# Side-chain swaps in a minibinder against a LAGLIDADG homing endonuclease domain protein

The starting design was a 71-residue, three-helix minibinder set against a largely helical surface of a homing endonuclease LAGLIDADG domain-containing protein from Bacteria candidate phyla.

Target sequence: MLDPNYIVGFVDGEGCFSITINKNGDALAEVRLLFEIELREDDEAILQQIKDVLGCGKIYHLNYQRYDKWRPHVKYKVSNLSDIAGKVIPFFQRYPLQAKKIWQFEKFCTVATMMARKEHLTSEGVAKIKWIRQRDSLDALDTHVQWGAIETT

Starting binder: MKISPEAFRELRRAVRAIVRRGGTYRDVMDAVDAIAKKYGYEDEWYKVILLAFYLFRKFKREKRLEEEAAQ

Here is the predicted structure of the unmutated complex.
Amino acid sequence: MLDPNYIVGFVDGEGCFSITINKNGDALAEVRLLFEIELREDDEAILQQIKDVLGCGKIYHLNYQRYDKWRPHVKYKVSNLSDIAGKVIPFFQRYPLQAKKIWQFEKFCTVATMMARKEHLTSEGVAKIKWIRQRDSLDALDTHVQWGAIETT
Amino acid sequence: MKISPEAFRELRRAVRAIVRRGGTYRDVMDAVDAIAKKYGYEDEWYKVILLAFYLFRKFKREKRLEEEAAQ
């Protein structure tokens, strides 16, 4: 089984914790959480090892065509909220990220908790999730927020 | 939201204690739930938790630097 700390370093470089909000006409927008790693096809073995350690997710084979050449890729993807909350998030809570993905992960955890509480099923909850997504960087709160006074609404 | 000075001081103390004992993101989230309930921030807890995560990173960096200076 792959070393958990190797997975952390790999995900810091190659992983993505995504919060998506898909418009649905006049109906409530759909919030989804995605944990993904996309690599060239010849790197599939590492994705299988990560999947084995996390105990969830699926591997997809993708083929992009560019300039008459095939660009085969593989994608490891976890999109089921139960697996995200029960397997993905607890792993990175135990083995914390060390670099640029920390902020993405922290927002991801916050939205996962909101979704477990069914808050994403209201227009107010979706607005809160949009606000969370719009916080762009690790430094945004430090440089542009006065401690002890956070503007509401 | 405006976080009161009392709530902010309690949050800062809680997060620093978690860092000093080697605690996790889970411990930070639990502390935020308690503080949000105590001070009436349940509806805006998501803003409190992001502030707490920022403090968590800050205090972990401070602890690392203190340990390096002591060597």
């Amino acid at each position: 089984m792959l070393d958990p700390n190797y997975i952390v370093g790999f995900v810091d470089g190659e992983g993505c914790f995504s919060i998506t909000i898909n418009k649905n006409g006049d109906a409530l927008a759909e919030v989804r959480l995605l944990f993904e790693i996309e690599l060239r096809e010849d790197d599939e073995a590492i994705l299988q090892q990560i999947k084995d350690v996390l105990g969830c997710g699926k591997i997809y084979h993708l083929n992009y065509q560019r300039y008459d050449k095939w660009r085969p890729h593989v994608k490891y993807k976890v999109s089921n909220l139960s697996d995200i909350a029960g397997k993905v998030i607890p792993f990175f809570q135990r083995y914390p990220l060390q670099a640029k993905k920390i902020w993405q992960f922290e927002k991801f955890c916050t939205v996962a908790t909101m979704m477990a509480r069914k808050e994403h099923l209201t227009s107010e909850g979706v607005a809160k999730i949009k606000w969370i997504r719009q916080r762009d960087s690790l430094d945004a709160l430090d440089t542009h927020v006065q401690w002890g006074a956070i503007e509401t609404t | 939201m405006k976080i009161s000075p009392e709530a902010f001081r309690e949050l800062r103390r809680a997060v620093r204690a978690i860092v000093r004992r080697g605690g996790t993101y889970r411990d930070v989230m639990d502390a935020v739930d308690a503080i949000a309930k105590k001070y009436g921030y349940e509806d805006e807890w998501y803003k409190v938790i992001l502030l707490a995560f920022y403090l968590f990173r800050k205090f972990k960096r401070e602890k690392r630097l203190e340990e390096e200076a002591a060597q």

Binder helix 3 supplied most of the interface, with Trp45 lying against target Thr110, Thr113, Met114 and Arg117. Binder Tyr25 and Arg57 converged on target Glu106, while binder Asp33 and Asp43 formed salt bridges with target Arg117 and Lys128, respectively. All structures and binding effects were computed, not measured, and may be mistaken.

Each variant was made from the parent sequence, the best binder up to that point. Every residue numbered above 71 belongs to the target, and all others mentioned belong to the binder.

## Pro5Lys, Arg21Ala and Met29Glu

Pro5 and Arg21 in helix 1 had no lasting target contact, and Met29 in helix 2 grazed Gln93 and Thr113. Together the swaps were predicted to strengthen binding, and all were kept. Glu29 made only light contacts, while Leu50 gained one with Lys107. The contacts did not single out a responsible swap.

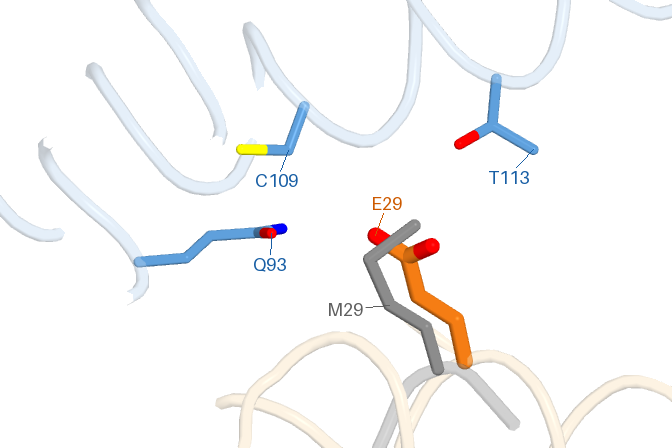
Met29Glu near target Gln93, Cys109 and Thr113, with the old side chain gray, the new one orange and target residues blue. These views use one predicted model apiece and draw its polar contacts as dashes; the text follows the consensus of the predictions, so the two can differ.

## Val19Ala and Tyr25Arg

Val19 in helix 1 did not engage the target, whereas Tyr25 in helix 2 rested against Gln93 and hydrogen-bonded to Glu106. Predicted binding was much weaker, and the pair was dropped. Arg25 formed a salt bridge with Glu106 while Arg57 lost its own, so the new charge pair merely replaced an existing one.

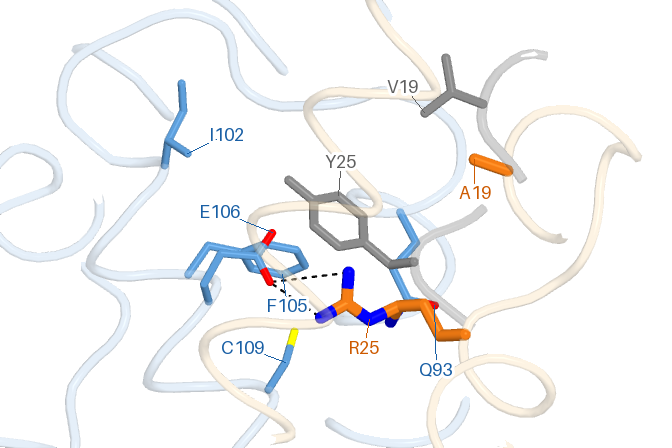
Tyr25Arg and Val19Ala, with target Gln93, Glu106 and Cys109.

## Tyr25Arg

This variant changed only the tyrosine facing Gln93 and Glu106. The swap was predicted to be strongly deleterious by itself, so Tyr25 stayed. The binder shifted, leaving Arg25 against Gln93 with no bond to Glu106. In both variants, a flexible charged chain apparently substituted poorly for a ring that combined packing with a well-placed hydroxyl.

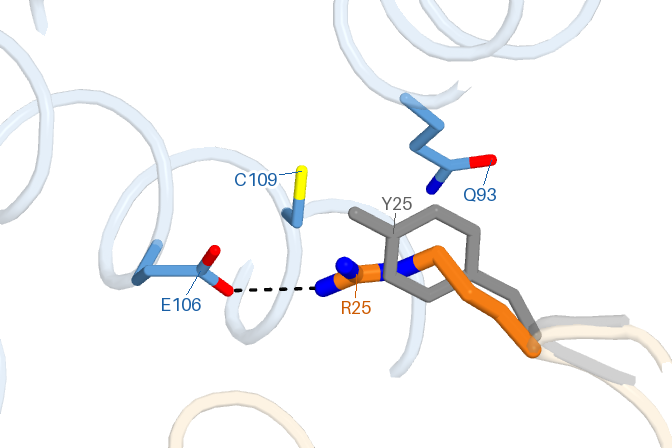
Tyr25Arg near target Gln93, Glu106 and Cys109, with the old binder overlaid on the new pose.

## Lys2Arg, Leu51Phe and Phe53Asp

Lys2 in the N-terminal loop contacted Glu151; in helix 3, Leu51 brushed Leu141 and Phe53 lay against Glu106. The predicted effect was strongly negative, and the variant was discarded. It could not be placed reliably on the target. An aspartate beside Glu106 might cause repulsion, but that swap was not isolated.

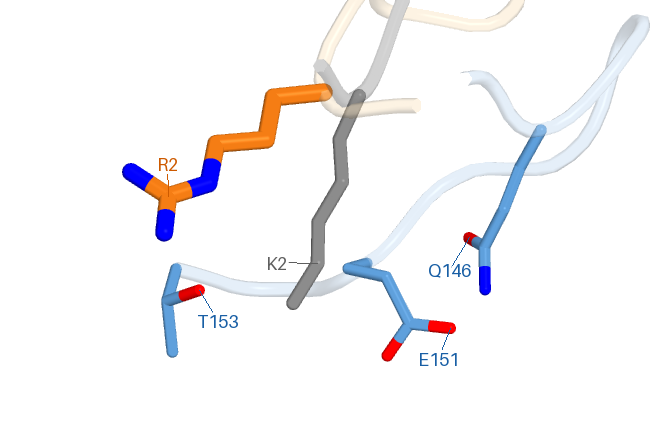
Lys2Arg overlaid on the earlier design's pose, near target Gln146, Glu151 and Thr153.

## Lys60Leu and Ala69Glu

Late in helix 3, Lys60 only just reached Pro96, and Ala69 had no regular partner. Predicted binding was stronger, and this variant became the parent sequence. Leu60 settled against Pro96, plausibly because leucine suits the nonpolar proline ring, while Glu69 stayed free. Thr24 also gained contact with Gln93, Tyr25 met Phe105, and Glu29 hydrogen-bonded to Thr113. Neither swap was tested alone.

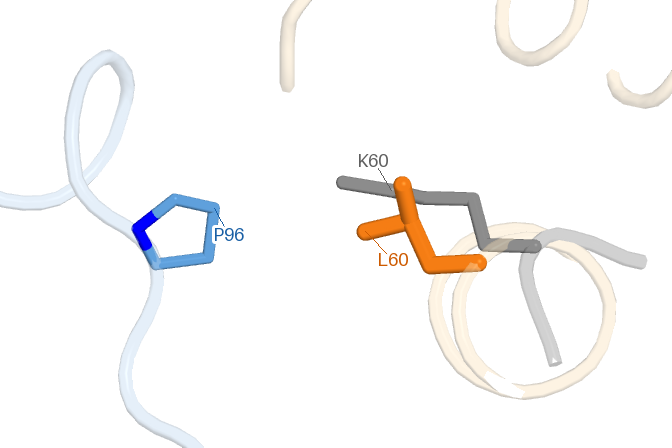
Lys60Leu beside target Pro96.

## Asp33Glu and Arg57Met

Asp33 in helix 2 paired with Arg117, while Arg57 in helix 3 touched Ile102 and paired with Glu106. These swaps were predicted to weaken binding greatly and were not kept. Neither new residue held a target contact, the binder moved, and Tyr25 lost Glu106. Losing the salt bridges probably mattered, though their separate contributions were unresolved.

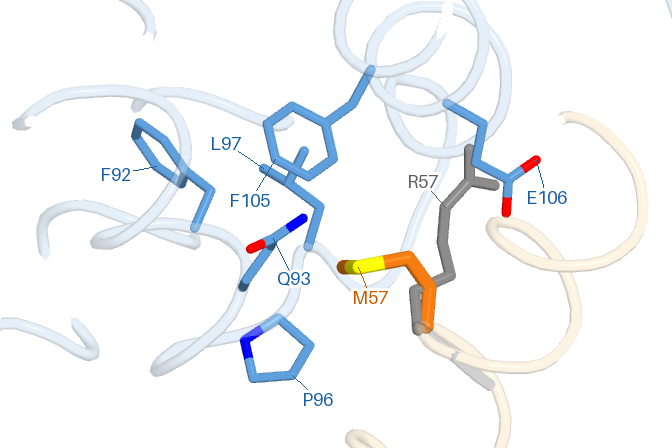
Arg57Met with target Pro96, Phe105 and Glu106, the old binder superimposed on the new pose.

## Tyr54Val

Tyr54 in helix 3 leaned on Leu138 in a target loop. Valine was predicted to be deleterious, and tyrosine was retained. Val54 still reached Leu138, so the contacts offered little explanation. Its smaller surface or modest helix propensity may have contributed.

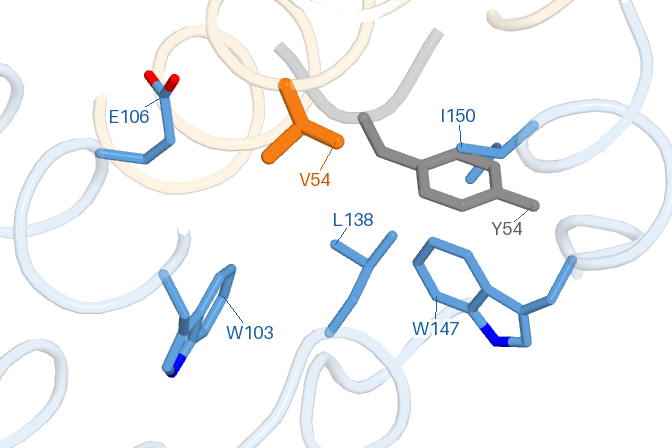
Tyr54Val among target Trp103, Leu138 and Trp147.

## Lys5Glu, Tyr46Phe and Leu50Phe

Lys5 touched Ile150. In helix 3, Tyr46 sat against Lys128, Trp131 and Ile132, and Leu50 against Trp103 and Lys107. The combination had a negative predicted effect and was set aside. Phe46 kept the tyrosine's partners and added Met114, and Phe50 reached as far as Leu138 and Leu141. However, Tyr25 lost its hydrogen bond to Glu106, a possible cost of the added bulk.

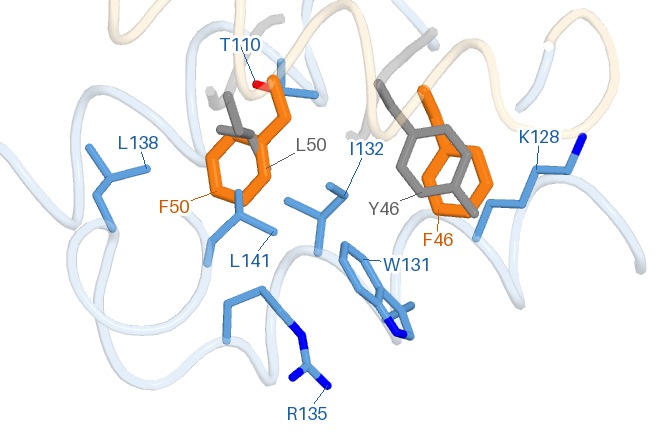
Leu50Phe and Tyr46Phe with target Lys128, Trp131, Ile132 and Leu138.

## Met1Thr and Trp45Glu

The terminal Met1 skimmed His144 and Val145, while Trp45 in helix 3 covered Thr110, Thr113 and Met114. Predicted binding was far weaker, leaving the parent sequence unchanged. No dependable bound arrangement emerged. Replacing a broad ring with a carboxylate probably removed important packing, although Met1Thr could also have contributed.

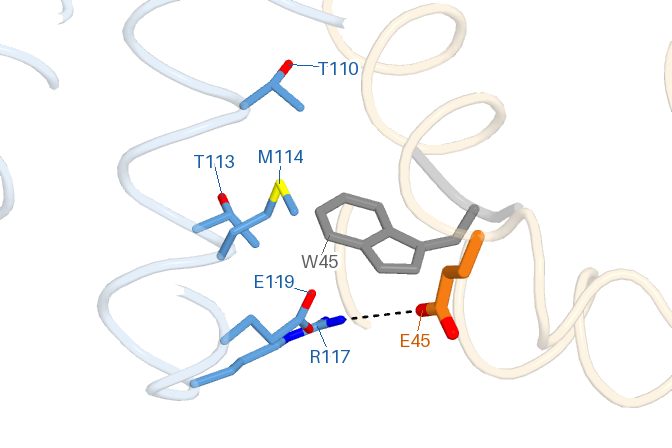
Trp45Glu with target Thr110, Thr113, Met114 and Arg117.

## Leu50Phe

Here the leucine against Trp103 and Lys107 was swapped alone. The change was predicted to weaken binding and was not adopted. Phe50 spread over a wider patch but left Trp103, the binder shifted, and Tyr25 again lost Phe105 and its bond to Glu106. Both Phe50 variants suggested that extra local packing came at the expense of helix 2's fit.

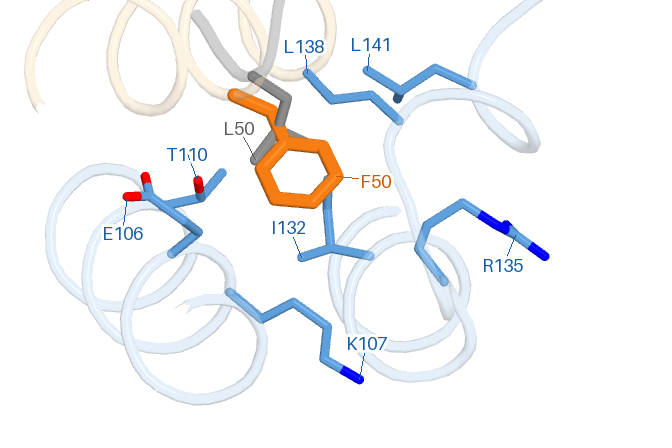
Leu50Phe among target Lys107, Thr110, Ile132 and Leu138.

## Lys2Phe and Leu51Trp

In this parent sequence, Lys2 had no stable contact and Leu51 rested on Trp147. The pair was rejected, with a strongly negative predicted effect. Phe2 grazed Leu141, and Trp51 met Leu138, Leu141 and Val145. The binder was displaced and Tyr25 lost its hydrogen bond, perhaps to accommodate the larger rings.

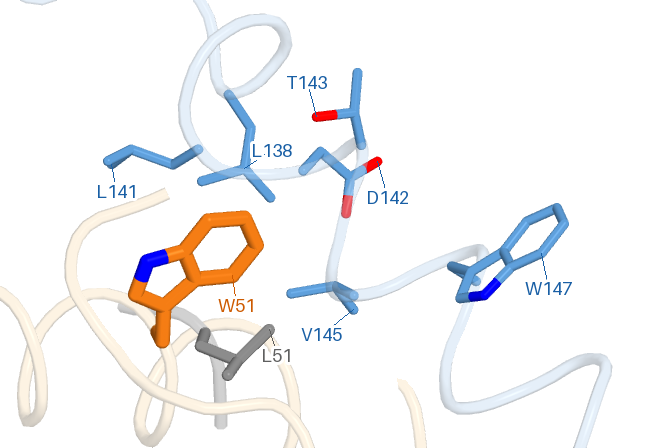
Leu51Trp with target Leu138, Leu141, Val145 and Trp147.

## Phe53Leu and Arg57Thr

Both helix 3 residues engaged Glu106, Phe53 through packing and Arg57 through a salt bridge. Replacing them was predicted to be highly deleterious, so both stayed. Leu53 contacted Cys109 instead, and Thr57 hydrogen-bonded to Glu106 while Tyr25 ceased to. A short neutral hydroxyl probably could not replace the original network around that carboxylate.

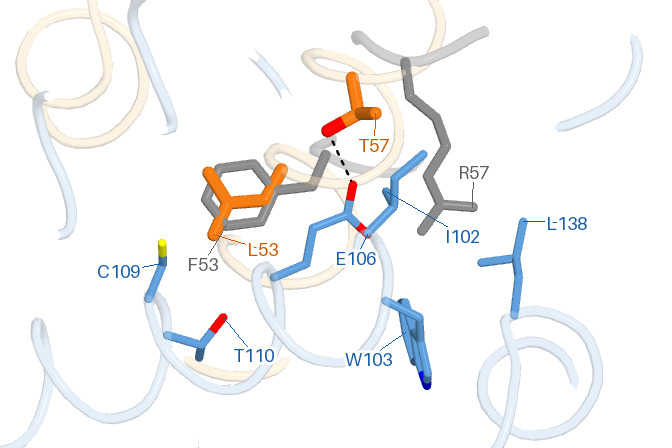
Arg57Thr and Phe53Leu near target Ile102, Glu106 and Cys109.

## Asp33Pro, Phe53Arg and Arg64Lys

Asp33 paired with Arg117, Phe53 lay on Glu106, and Arg64 in helix 3 lightly touched Gln98. The swaps were predicted to weaken binding sharply, and none was carried forward. In the repositioned binder, Arg53 met Cys109 and hydrogen-bonded to Thr113, while Pro33 and Lys64 lacked steady partners. The lost salt bridge, the missing ring and a proline within helix 2 were all plausible causes.

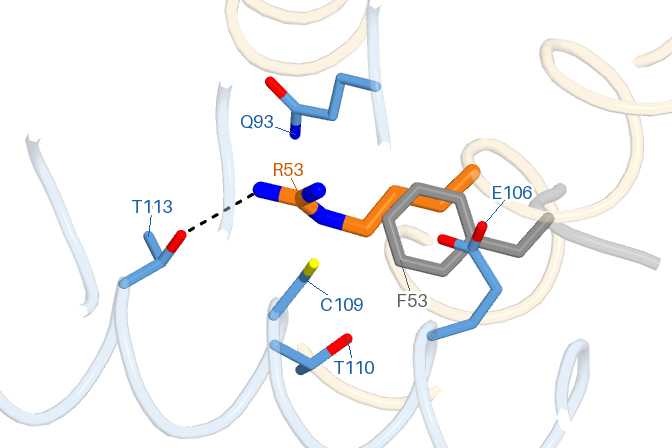
Phe53Arg with target Glu106, Cys109 and Thr113.

## Lys47Val

Lys47 in helix 3 lay against Trp131. Valine was predicted to be neutral, and the parent sequence stood. Val47 preserved the contact, suggesting that the target ring needed a hydrocarbon neighbor more than a positive charge.

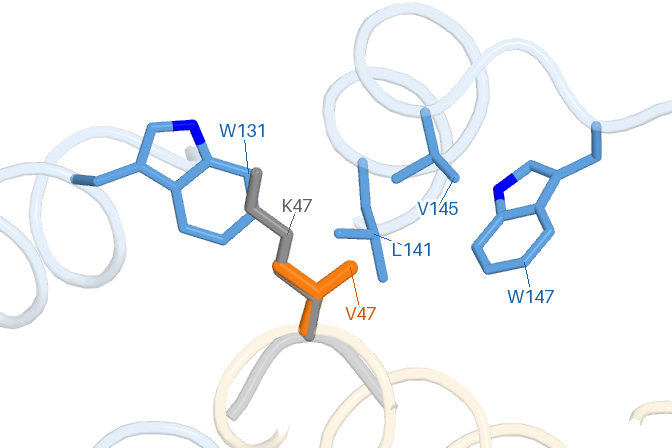
Lys47Val near target Trp131, Leu141 and Trp147.

## Ile3Ala

Ile3 in the N-terminal loop made glancing contact with Gln146. Predicted binding was essentially unchanged, and isoleucine remained. Ala3 had no persistent contact and the rest of the interface held, consistent with a peripheral role for this side chain.

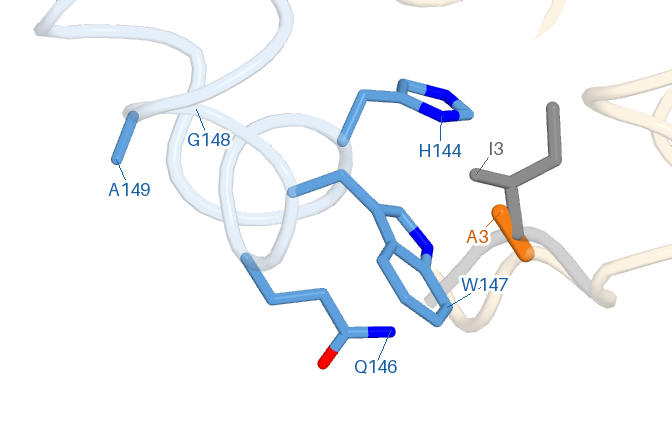
Ile3Ala beside target Gln146, Trp147 and Gly148.

## Lys2Gln and Trp45Gln

Lys2 was unengaged, whereas Trp45 spanned Thr110, Thr113 and Met114. The predicted effect was large and negative, and the swaps were dropped. Gln2 remained free, Gln45 merely brushed Arg117, and Phe53 lost Glu106. Like the Glu45 variant, this pointed to a need for tryptophan's broad surface, although neither isolated the position.

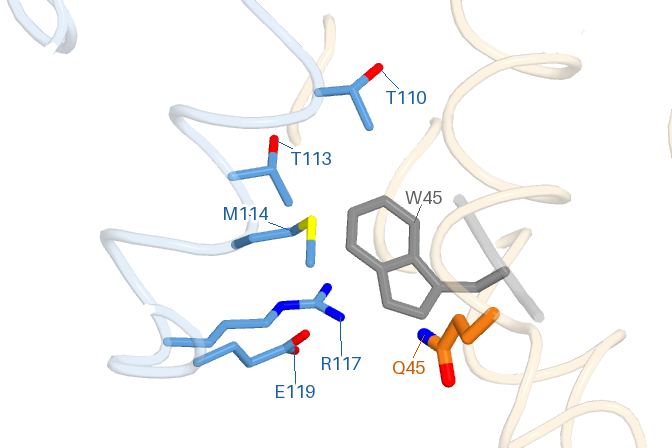
Trp45Gln with target Thr110, Thr113, Met114 and Arg117.

## Ile3Leu, Lys5Glu and Asp27Glu

Ile3 skimmed Gln146, Lys5 contacted Ile150, and Asp27 in helix 2 had no consistent target partner. This variant had much weaker predicted binding and was discarded. None of the new residues engaged the target, and Tyr25 traded packing against Phe105 and Glu106 for Cys109. The charge reversal at position 5 may have contributed, but the contacts did not clearly explain so large a loss.

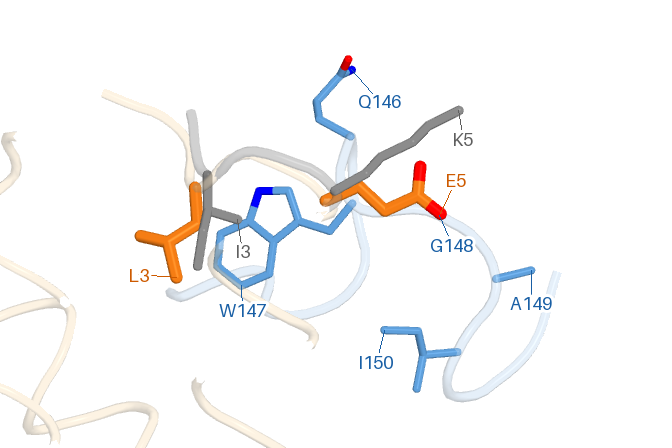
Ile3Leu and Lys5Glu near target Gln146, Trp147 and Ile150.

## Ile49Val

Ile49 in helix 3 sat against Thr110. Shortening it to valine was predicted to strengthen binding greatly, and the swap was kept. Val49 retained the same partner, so the contacts did not account for the gain. Removing one carbon may have eased a tight fit against the target helix.

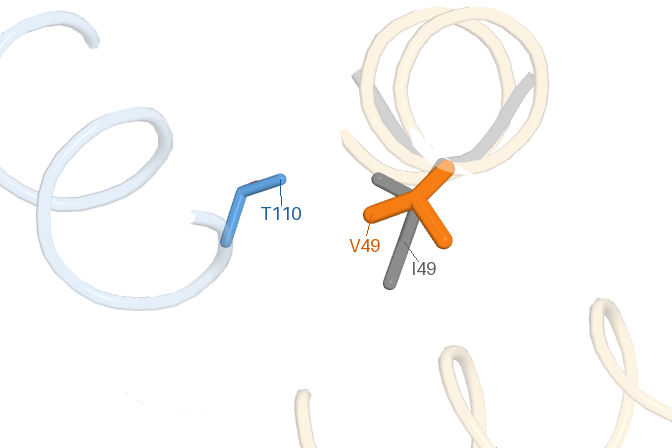
Ile49Val beside target Thr110.

## The final design and the target's preferences

The best design carried Pro5Lys, Arg21Ala, Met29Glu, Ile49Val, Lys60Leu and Ala69Glu. Its predicted binding was much stronger than that of the starting design, and its interface was modelled with confidence.

Final binder: MKISKEAFRELRRAVRAIVRAGGTYRDVEDAVDAIAKKYGYEDEWYKVVLLAFYLFRKFLREKRLEEEEAQ

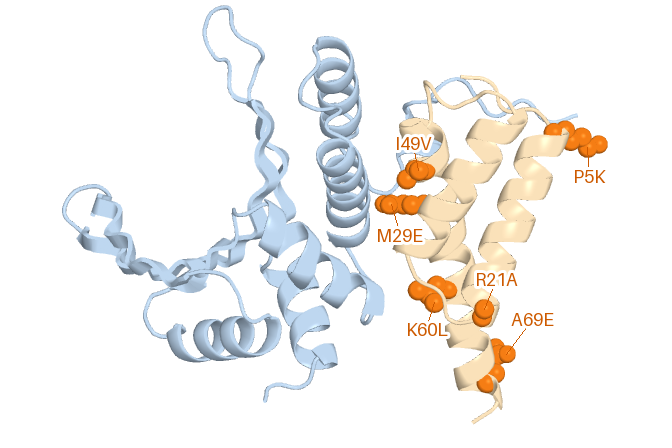
The whole final complex, with the target pale blue, the binder pale orange and side chains that differ from the start as orange spheres.

The predictions favored a binder that surrounded target Glu106 with a hydrogen-bonding tyrosine at position 25, an aromatic ring at 53 and a salt-bridging arginine at 57. They also favored tryptophan at 45 across Thr110, Thr113 and Met114, and aspartate at 33 opposite Arg117. Of these, only Tyr25 was tested alone. Asp43, never varied, and Tyr46 held the neighboring patch around Lys128.

Along helix 3, the preferred side chains were a compact valine at 49, leucine over phenylalanine at 50, and tyrosine over valine at 54. Leucine at 60, facing Pro96, belonged to a favorable pair, while position 47 tolerated valine and loop position 3 tolerated alanine.

Variants fared poorly in the predictions when they replaced interface aromatics with charged or polar chains, gave up the salt bridges, or put large rings at 50 or 51. Added contacts generally did not help when they came with a loss of Tyr25's hold on Phe105 and Glu106.